Researcher: The target is an NlpC/P60 family protein from the Terrabacteria group, possibly a single domain of it, and the binder is a 75-residue minibinder.

The target sequence is: MNVQETTNSQVSFSSKGAAIYQAALSQVGAIQDCTMLVTNALKSVGINYHDWPAGYMSLGTIVSASEAQPGDLIYYANGGMGLAHIAVYAGNGKAIHGGWLGNQTVVNSADIGSGAVYIRVK

The starting design is: RLTTREAVERMFEEAKDYGKGSWLFDQEDVPPMQAELFDDGRLEINVGKTGRLYRVRVASVDEAVRALEEIAAAQ

Here is the predicted structure of the unmutated complex.
């Protein structure tokens, strides 16, 4: 049986989050700020947006950390340096971060800094 | 690691492409500074730990580099 087939009822939800996640993951190793990582990832779903980290909360709805899925955004009021931060949740307590240690793009803990808010992109 | 000038040059390219460019200036002897450059020449700089926000208007890479260096020196 061909198993590449997907159901139509789930494509829009899984495609958007999955697309954002994959676009963010493909940037691991890039030298860029945290907002640029997310801006580039959002292009995969037709969103052209670049702002301070807090602005990205306007692109979707807040979800709880327990409901978060890969591709949700994580806004941090303090990313650990007294500056706001934005990342892409990668599942399993991990996130894809730009701006890590001198503008690196890495996968690392989602549980950093303080004030984390998860956003499901519309 | 990019120099300040290289980072600013990148920010101008991003601003052209996306309407805004950004960079984290993370030096050991200066609080980290998140910079945002808009395509209309506004440069906004948020200084970590203190939360100070500086806004200047720049017309060139040279002006932006000077502004960043002056703000860093004032910390």
């Amino acid at each position: 049986m061909n198993v590449q087939e997907t159901t139509n009822s789930q494509v829009s939800f899984s495609s958007k989050g999955a697309a954002i996640y994959q676009a963010a993951l493909s940037q691991v190793g890039a030298i860029q700020d945290c907002t640029m990582l997310v801006t580039n990832a959002l292009k995969s779903v037709g969103i052209n947006y670049h702002d301070w980290p807090a602005g990205y909360m306007s692109l979707g709805t807040i979800v709880s950390a327990s409901e978060a899925q890969p591709g949700d955004l994580i806004y941090y009021a303090n990313g650990g340096m007294g500056l706001a931060h934005i990342a892409v949740y990668a599942g399993n307590g991990k996130a894809i971060h730009g701006g890590w240690l001198g503008n690196q793009t890495v996968v690392n803990s989602a549980d950093i800094g303080s004030g984390a808010v998860y956003i499901r992109v519309k | 690691r990019l120099t300040t000038r290289e980072a600013v040059e990148r920010m101008f390219e991003e601003a052209k492409d996306y309407g805004k460019g950004s960079w984290l200036f993370d030096q050991e002897d200066v609080p980290p500074m998140q910079a945002e450059l808009f395509d209309d020449g506004r440069l906004e700089i948020n200084v970590g730990k203190t939360g100070r926000l500086y806004r200047v208007r720049v017309a060139s890479v040279d002006e932006a580099v000077r502004a960043l260096e002056e703000i860093a020196a004032a910390q």

What does the site look like?

Modeller: It mixes greasy side chains, including the target's Met36, Trp52, Met81 and Leu83, with the acidic Asp33 and Asp51 and the polar His50. The binder meets them mainly with its first helix and three strands. All structures and binding effects here are computed, not measured.

Researcher: What's the likely effect of mutating the binder's tyrosine 18 to glutamine?

Modeller: Likely a loss in binding. Tyr18, in the first helix, lies against the target's Met36, Thr39 and Lys43 and hydrogen-bonds to Lys43. With glutamine, no reliable bound arrangement emerges, perhaps because it lacks the ring's broad surface.

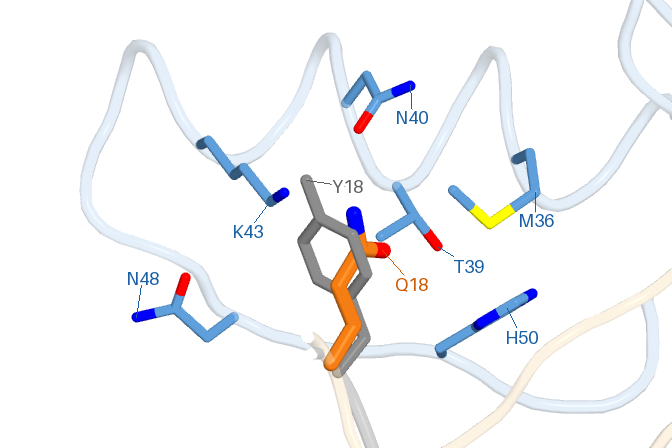
Tyrosine 18 to glutamine, with the old side chain gray, the new one orange, and target residues including Met36, Thr39 and Lys43 blue. Here and below, any dashes link polar atoms that lie close in one sampled model; a bond that most other predictions lack is treated as absent in the text.

Researcher: Verdict on serine 22 to alanine?

Modeller: Predicted to be detrimental. Ser22, on the first strand, hydrogen-bonds to the target's Asp33, Thr35 and His50. Alanine removes the hydroxyl, and this candidate cannot be placed with confidence, which suggests that the patch prefers a polar partner.

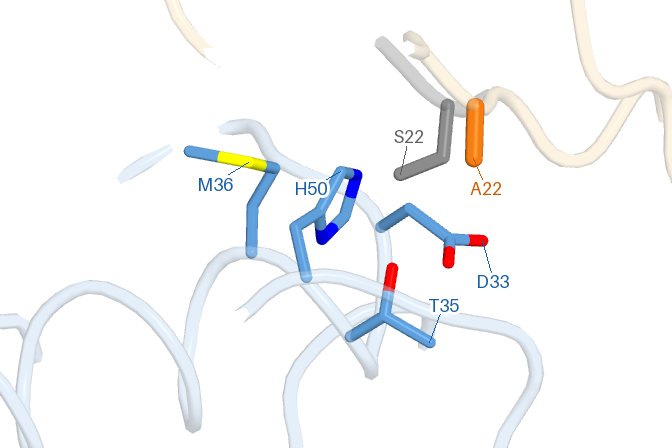
Serine 22 to alanine, beside the target's Asp33, Thr35 and His50.

Researcher: What is the net effect of changing leucine 24 to threonine?

Modeller: A predicted net gain in binding, so this candidate becomes the working design. Leu24, on the first strand, offers only a backbone hydrogen bond to the target's Asn103. Threonine keeps that and bonds to the target's Asp33 through both backbone and side chain. A hydroxyl suits a carboxylate, which may explain the gain. Elsewhere, the binder's Glu14 bonds to the target's His50, while the binder's Ser22 and Glu44 give up hydrogen bonds.

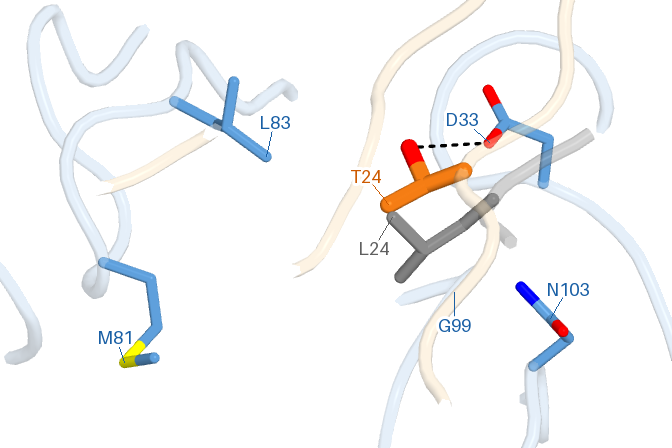
Leucine 24 to threonine, near the target's Asp33, Leu83 and Asn103.

Researcher: Briefly, what does tryptophan 23 to isoleucine do to binding?

Modeller: It is expected to impair it severely. Trp23, also on the first strand, rests against the target's Gln32, Asp33 and Asn103. The isoleucine candidate has no dependable placement. A small branched side chain probably cannot span what the flat indole covers.

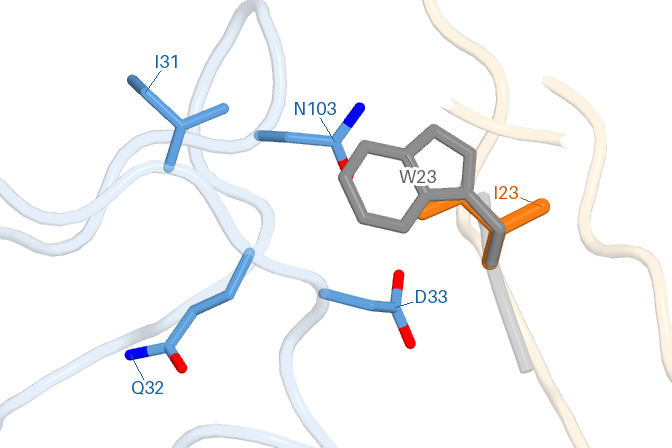
Tryptophan 23 to isoleucine, with the target's Gln32, Asp33 and Asn103.

Researcher: Would tyrosine 18 to isoleucine be a gain or a loss?

Modeller: A predicted loss. In the working design, Tyr18 reaches the target's Met36, Thr39, Lys43, Asn48 and His50. Isoleucine retains only Met36 and His50 and cannot hydrogen-bond to Lys43. Taken with glutamine, this suggests that neither polarity nor greasiness alone replaces a long ring tipped with a hydroxyl.

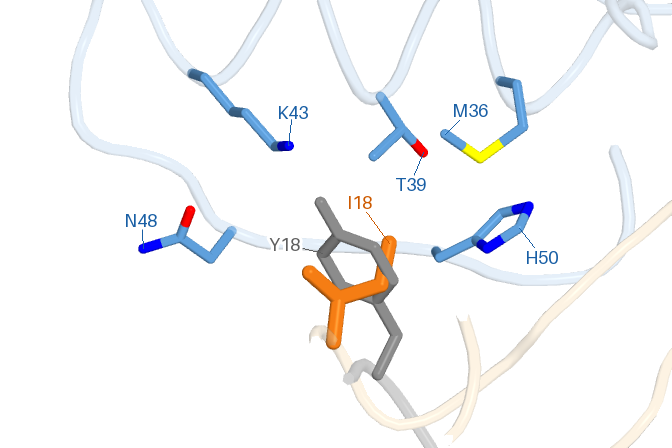
Tyrosine 18 to isoleucine, among the target's Met36, Lys43 and His50.

Researcher: What's the likely effect of tryptophan 23 to arginine?

Modeller: Likely a large loss in binding. Arginine could in principle pair with the target's Asp33, which the tryptophan touches, but no trustworthy complex results. Length and positive charge appear to be poor substitutes for the aromatic surface.

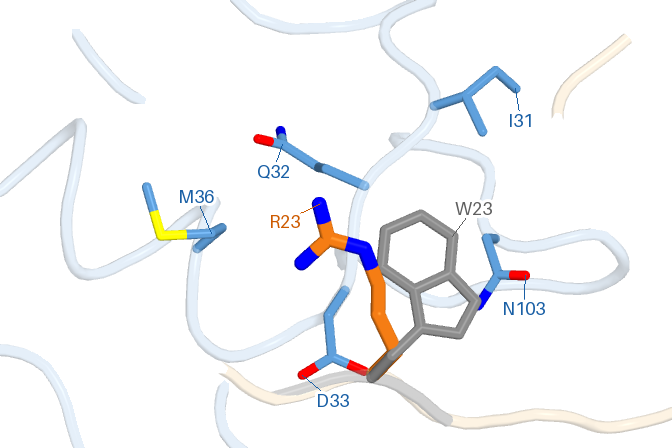
Tryptophan 23 to arginine, overlaid on the working design's pose, near the target's Gln32, Asp33 and Asn103.

Researcher: Verdict on lysine 49 to alanine?

Modeller: Detrimental, by prediction. This loop residue keeps its backbone hydrogen bond to the backbone of the target's Met81, but alanine no longer leans on that methionine. The binder's Pro32 also loses touch with the target's Leu83. Lysine's long carbon stem probably helps cover this greasy edge of the site.

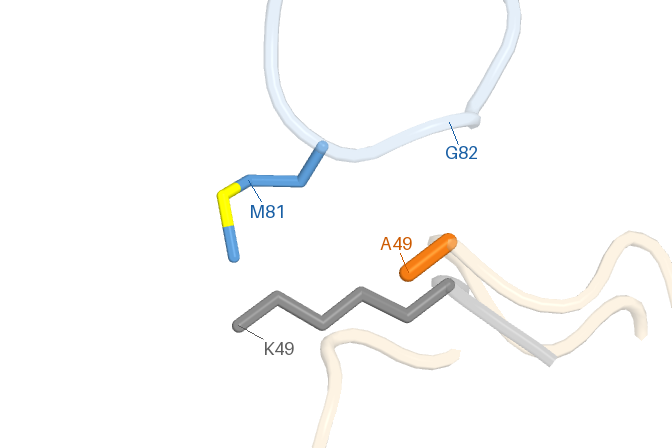
Lysine 49 to alanine, beside the target's Met81 and Gly82.

Researcher: What is the net effect of changing glutamate 36 to asparagine?

Modeller: A computed net loss in binding. Glu36, on the second strand, touches the target's Trp52 but sits near the like charge of its Asp51. Asparagine removes that repulsion and still touches Trp52. However, the binder's Tyr18 loses its contact with the target's Thr39 and its bond to Lys43, which may outweigh the relief.

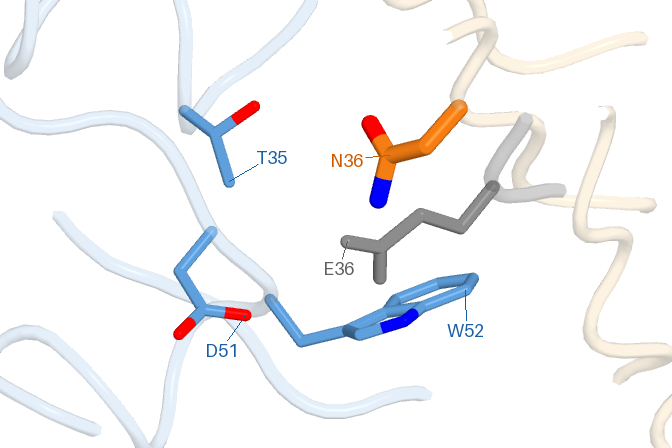
Glutamate 36 to asparagine, with the target's Thr35, Asp51 and Trp52.

Researcher: Briefly, glutamine 34 to asparagine and binding?

Modeller: It sharply impairs predicted binding. Gln34, on the second strand, lies against the target's Trp52 and Leu83 and hydrogen-bonds to the backbone of its Ala84. Asparagine has the same amide on a chain one carbon shorter, and the binder's position becomes uncertain, so reach seems to matter.

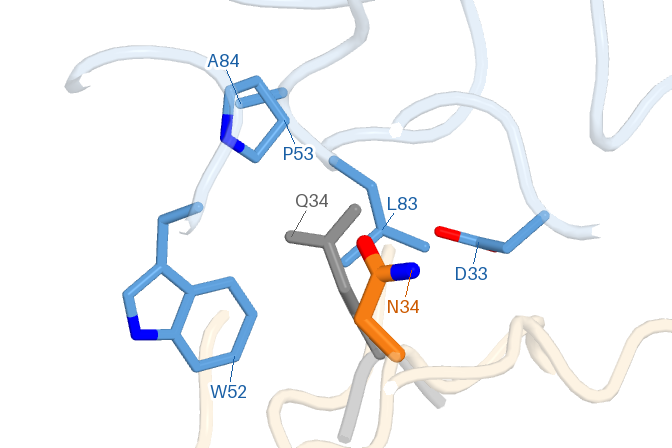
Glutamine 34 to asparagine, near the target's Trp52, Leu83 and Ala84.

Researcher: Would serine 22 to lysine be a gain or a loss?

Modeller: A large predicted gain, and it joins Thr24 in the working design. By this stage Ser22 only grazes the target. Lysine forms a salt bridge with the target's Asp33 and lies along its Trp52 and Pro53, so it plausibly supplies both a matching charge and a greasy stem. The binder's Lys20 and Phe38 also meet Trp52, although its Thr24 loses the backbone bond to Asp33.

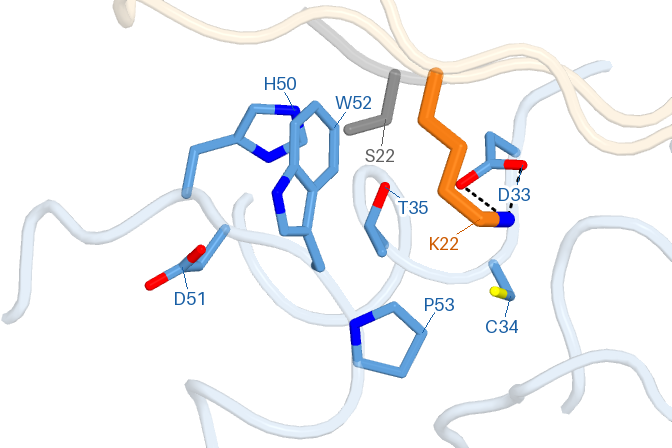
Serine 22 to lysine, among the target's Asp33, Trp52 and Pro53.

Researcher: What's the likely effect of lysine 20 to arginine?

Modeller: Likely a large loss in binding. From the first strand, either residue forms a salt bridge with the target's Asp51. Arginine, though, rests on the target's His50 instead of Trp52, and the binder's Phe38 leaves Trp52 too. Since the charge is unchanged, the broader tip may simply fit less well.

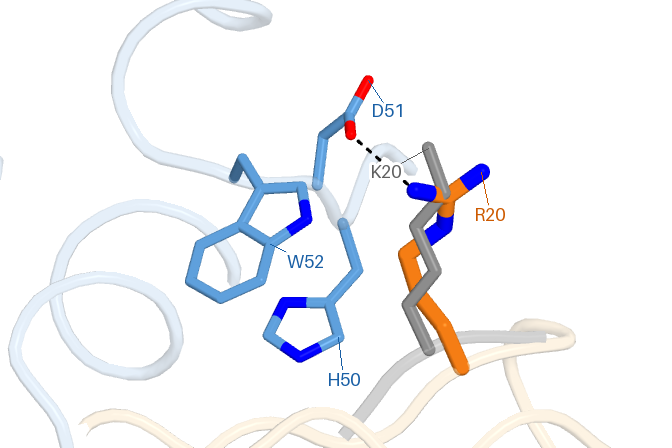
Lysine 20 to arginine, beside the target's His50, Asp51 and Trp52.

Researcher: Verdict on glutamate 14 to glutamine?

Modeller: Predicted to be strongly detrimental. Glu14, in the first helix, touches the target's Met36. Glutamine keeps that contact and adds a hydrogen bond to the target's His50, so the contacts do not explain the drop.

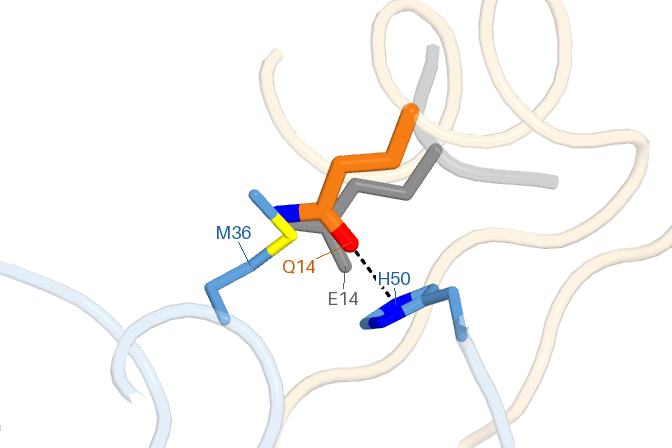
Glutamate 14 to glutamine, with the target's Met36 and His50.

Researcher: What is the net effect of changing arginine 10 to methionine?

Modeller: A large net loss in modelled binding. Arg10, in the first helix, hydrogen-bonds to the backbone of the target's Ile31. Methionine's side chain cannot donate that bond and makes no lasting contact. The binder shifts, and its Lys22 no longer nestles against the target's Asp33 and Pro53. Arg10 may therefore help hold the binder in register.

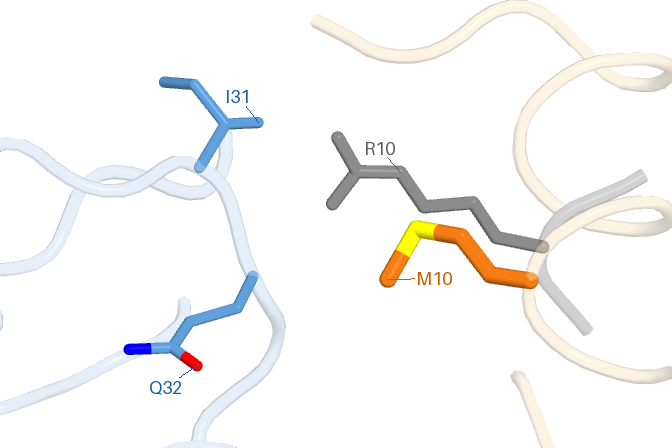
Arginine 10 to methionine, near the target's Ile31 and Gln32.

Researcher: Briefly, what does arginine 1 to phenylalanine do to binding?

Modeller: It is expected to impair it greatly. Arg1, in the loop that begins the chain, only brushes the target's Ile31, yet phenylalanine leaves no convincing bound arrangement. So faint a contact does not account for the effect.

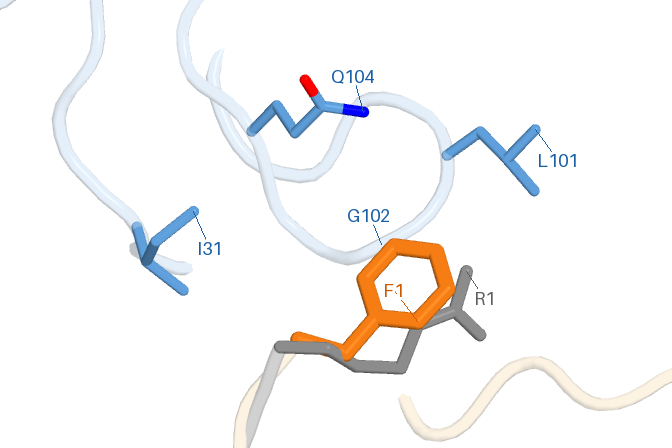
Arginine 1 to phenylalanine, with the target's Ile31, Leu101 and Gly102.

Researcher: Would arginine 1 to alanine be a gain or a loss?

Modeller: A large predicted loss. Alanine has no steady hold on the target, and the binder's Asp26 loses a hydrogen bond to the backbone of the target's Gly102. Bulky and small neutral replacements both fare badly, so arginine's charge may matter, though no direct contact shows how.

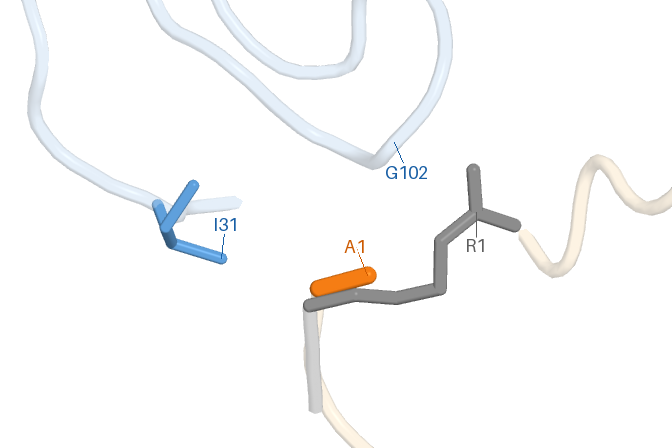
Arginine 1 to alanine, beside the target's Ile31 and Gly102.

Researcher: What's the likely effect of glutamate 36 to leucine?

Modeller: Likely a gain in binding, and the working design takes on this mutation. Glutamate now touches only the target's Trp52, whereas leucine fits against both its Asp51 and Trp52. Asparagine also removes the charge but fares worse in an earlier working design, so the benefit probably comes from leucine's nonpolar surface. Elsewhere, the binder's Glu14 regains its bond to the target's His50, while the binder's Thr24 loses its backbone bond to the target's Asn103.

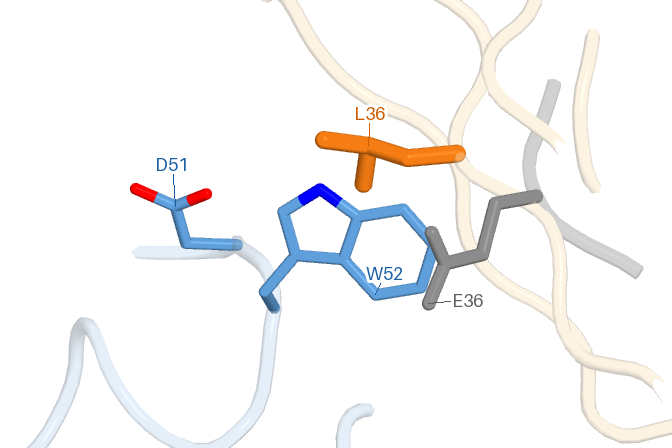
Glutamate 36 to leucine, with the target's Asp51 and Trp52.

Researcher: Verdict on glutamate 14 to phenylalanine?

Modeller: Predicted to be about neutral, so Glu14 stays. The ring keeps contact with the target's Met36 and His50 and adds Thr39, but gives up the hydrogen bond to His50. The binder's Tyr18 also loses its contact with Met36 and its bond to the target's Lys43. The gains and losses seem to cancel.

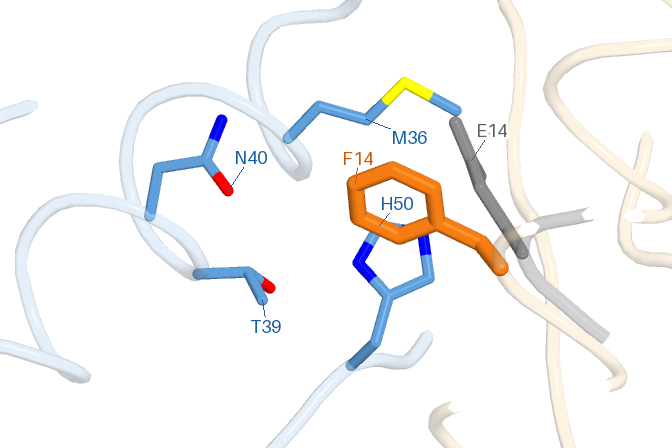
Glutamate 14 to phenylalanine, near the target's Met36, Thr39 and His50.

Researcher: Which design comes out best overall?

Modeller: The one combining leucine 24 to threonine, serine 22 to lysine and glutamate 36 to leucine. It is predicted to bind far better than the start, and its interface is modelled with confidence.

Its sequence is: RLTTREAVERMFEEAKDYGKGKWTFDQEDVPPMQALLFDDGRLEINVGKTGRLYRVRVASVDEAVRALEEIAAAQ

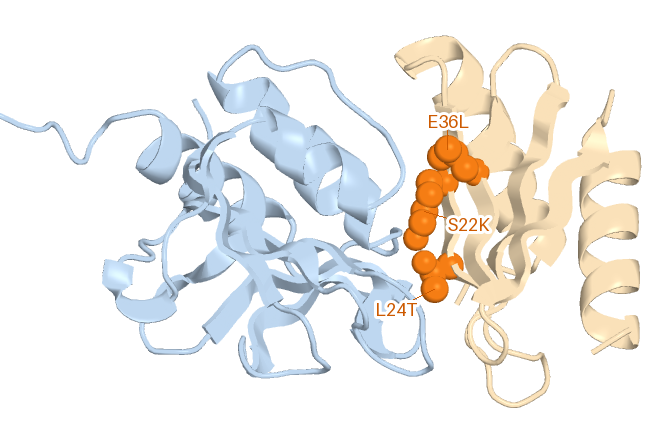
The final complex, with the target pale blue, the binder pale orange, and side chains that differ from the start as orange spheres.

Researcher: So what does this target want from a binder?

Modeller: The predictions favor matching partners for the target's acids along the binder's first strand: Lys20 for Asp51, and Lys22 and the hydroxyl of Thr24 for Asp33. They favor broad aromatics at binder positions 18 and 23, with tyrosine spanning the target's Met36 and Lys43, and tryptophan covering its Gln32 and Asn103. Around the target's Trp52, they prefer the binder's nonpolar Leu36 and the full reach of its Gln34. They also favor keeping the binder's Arg10 for its bond to the target's backbone, Lys49 in its loop, and Arg1 for less clear reasons.

They argue against shortening those side chains or replacing the aromatics, and against assuming that a similar residue is safe. Arginine at binder position 20, asparagine at 34 and glutamine at 14 all cost heavily in predicted binding, even though position 14 accepts phenylalanine about as well as glutamate.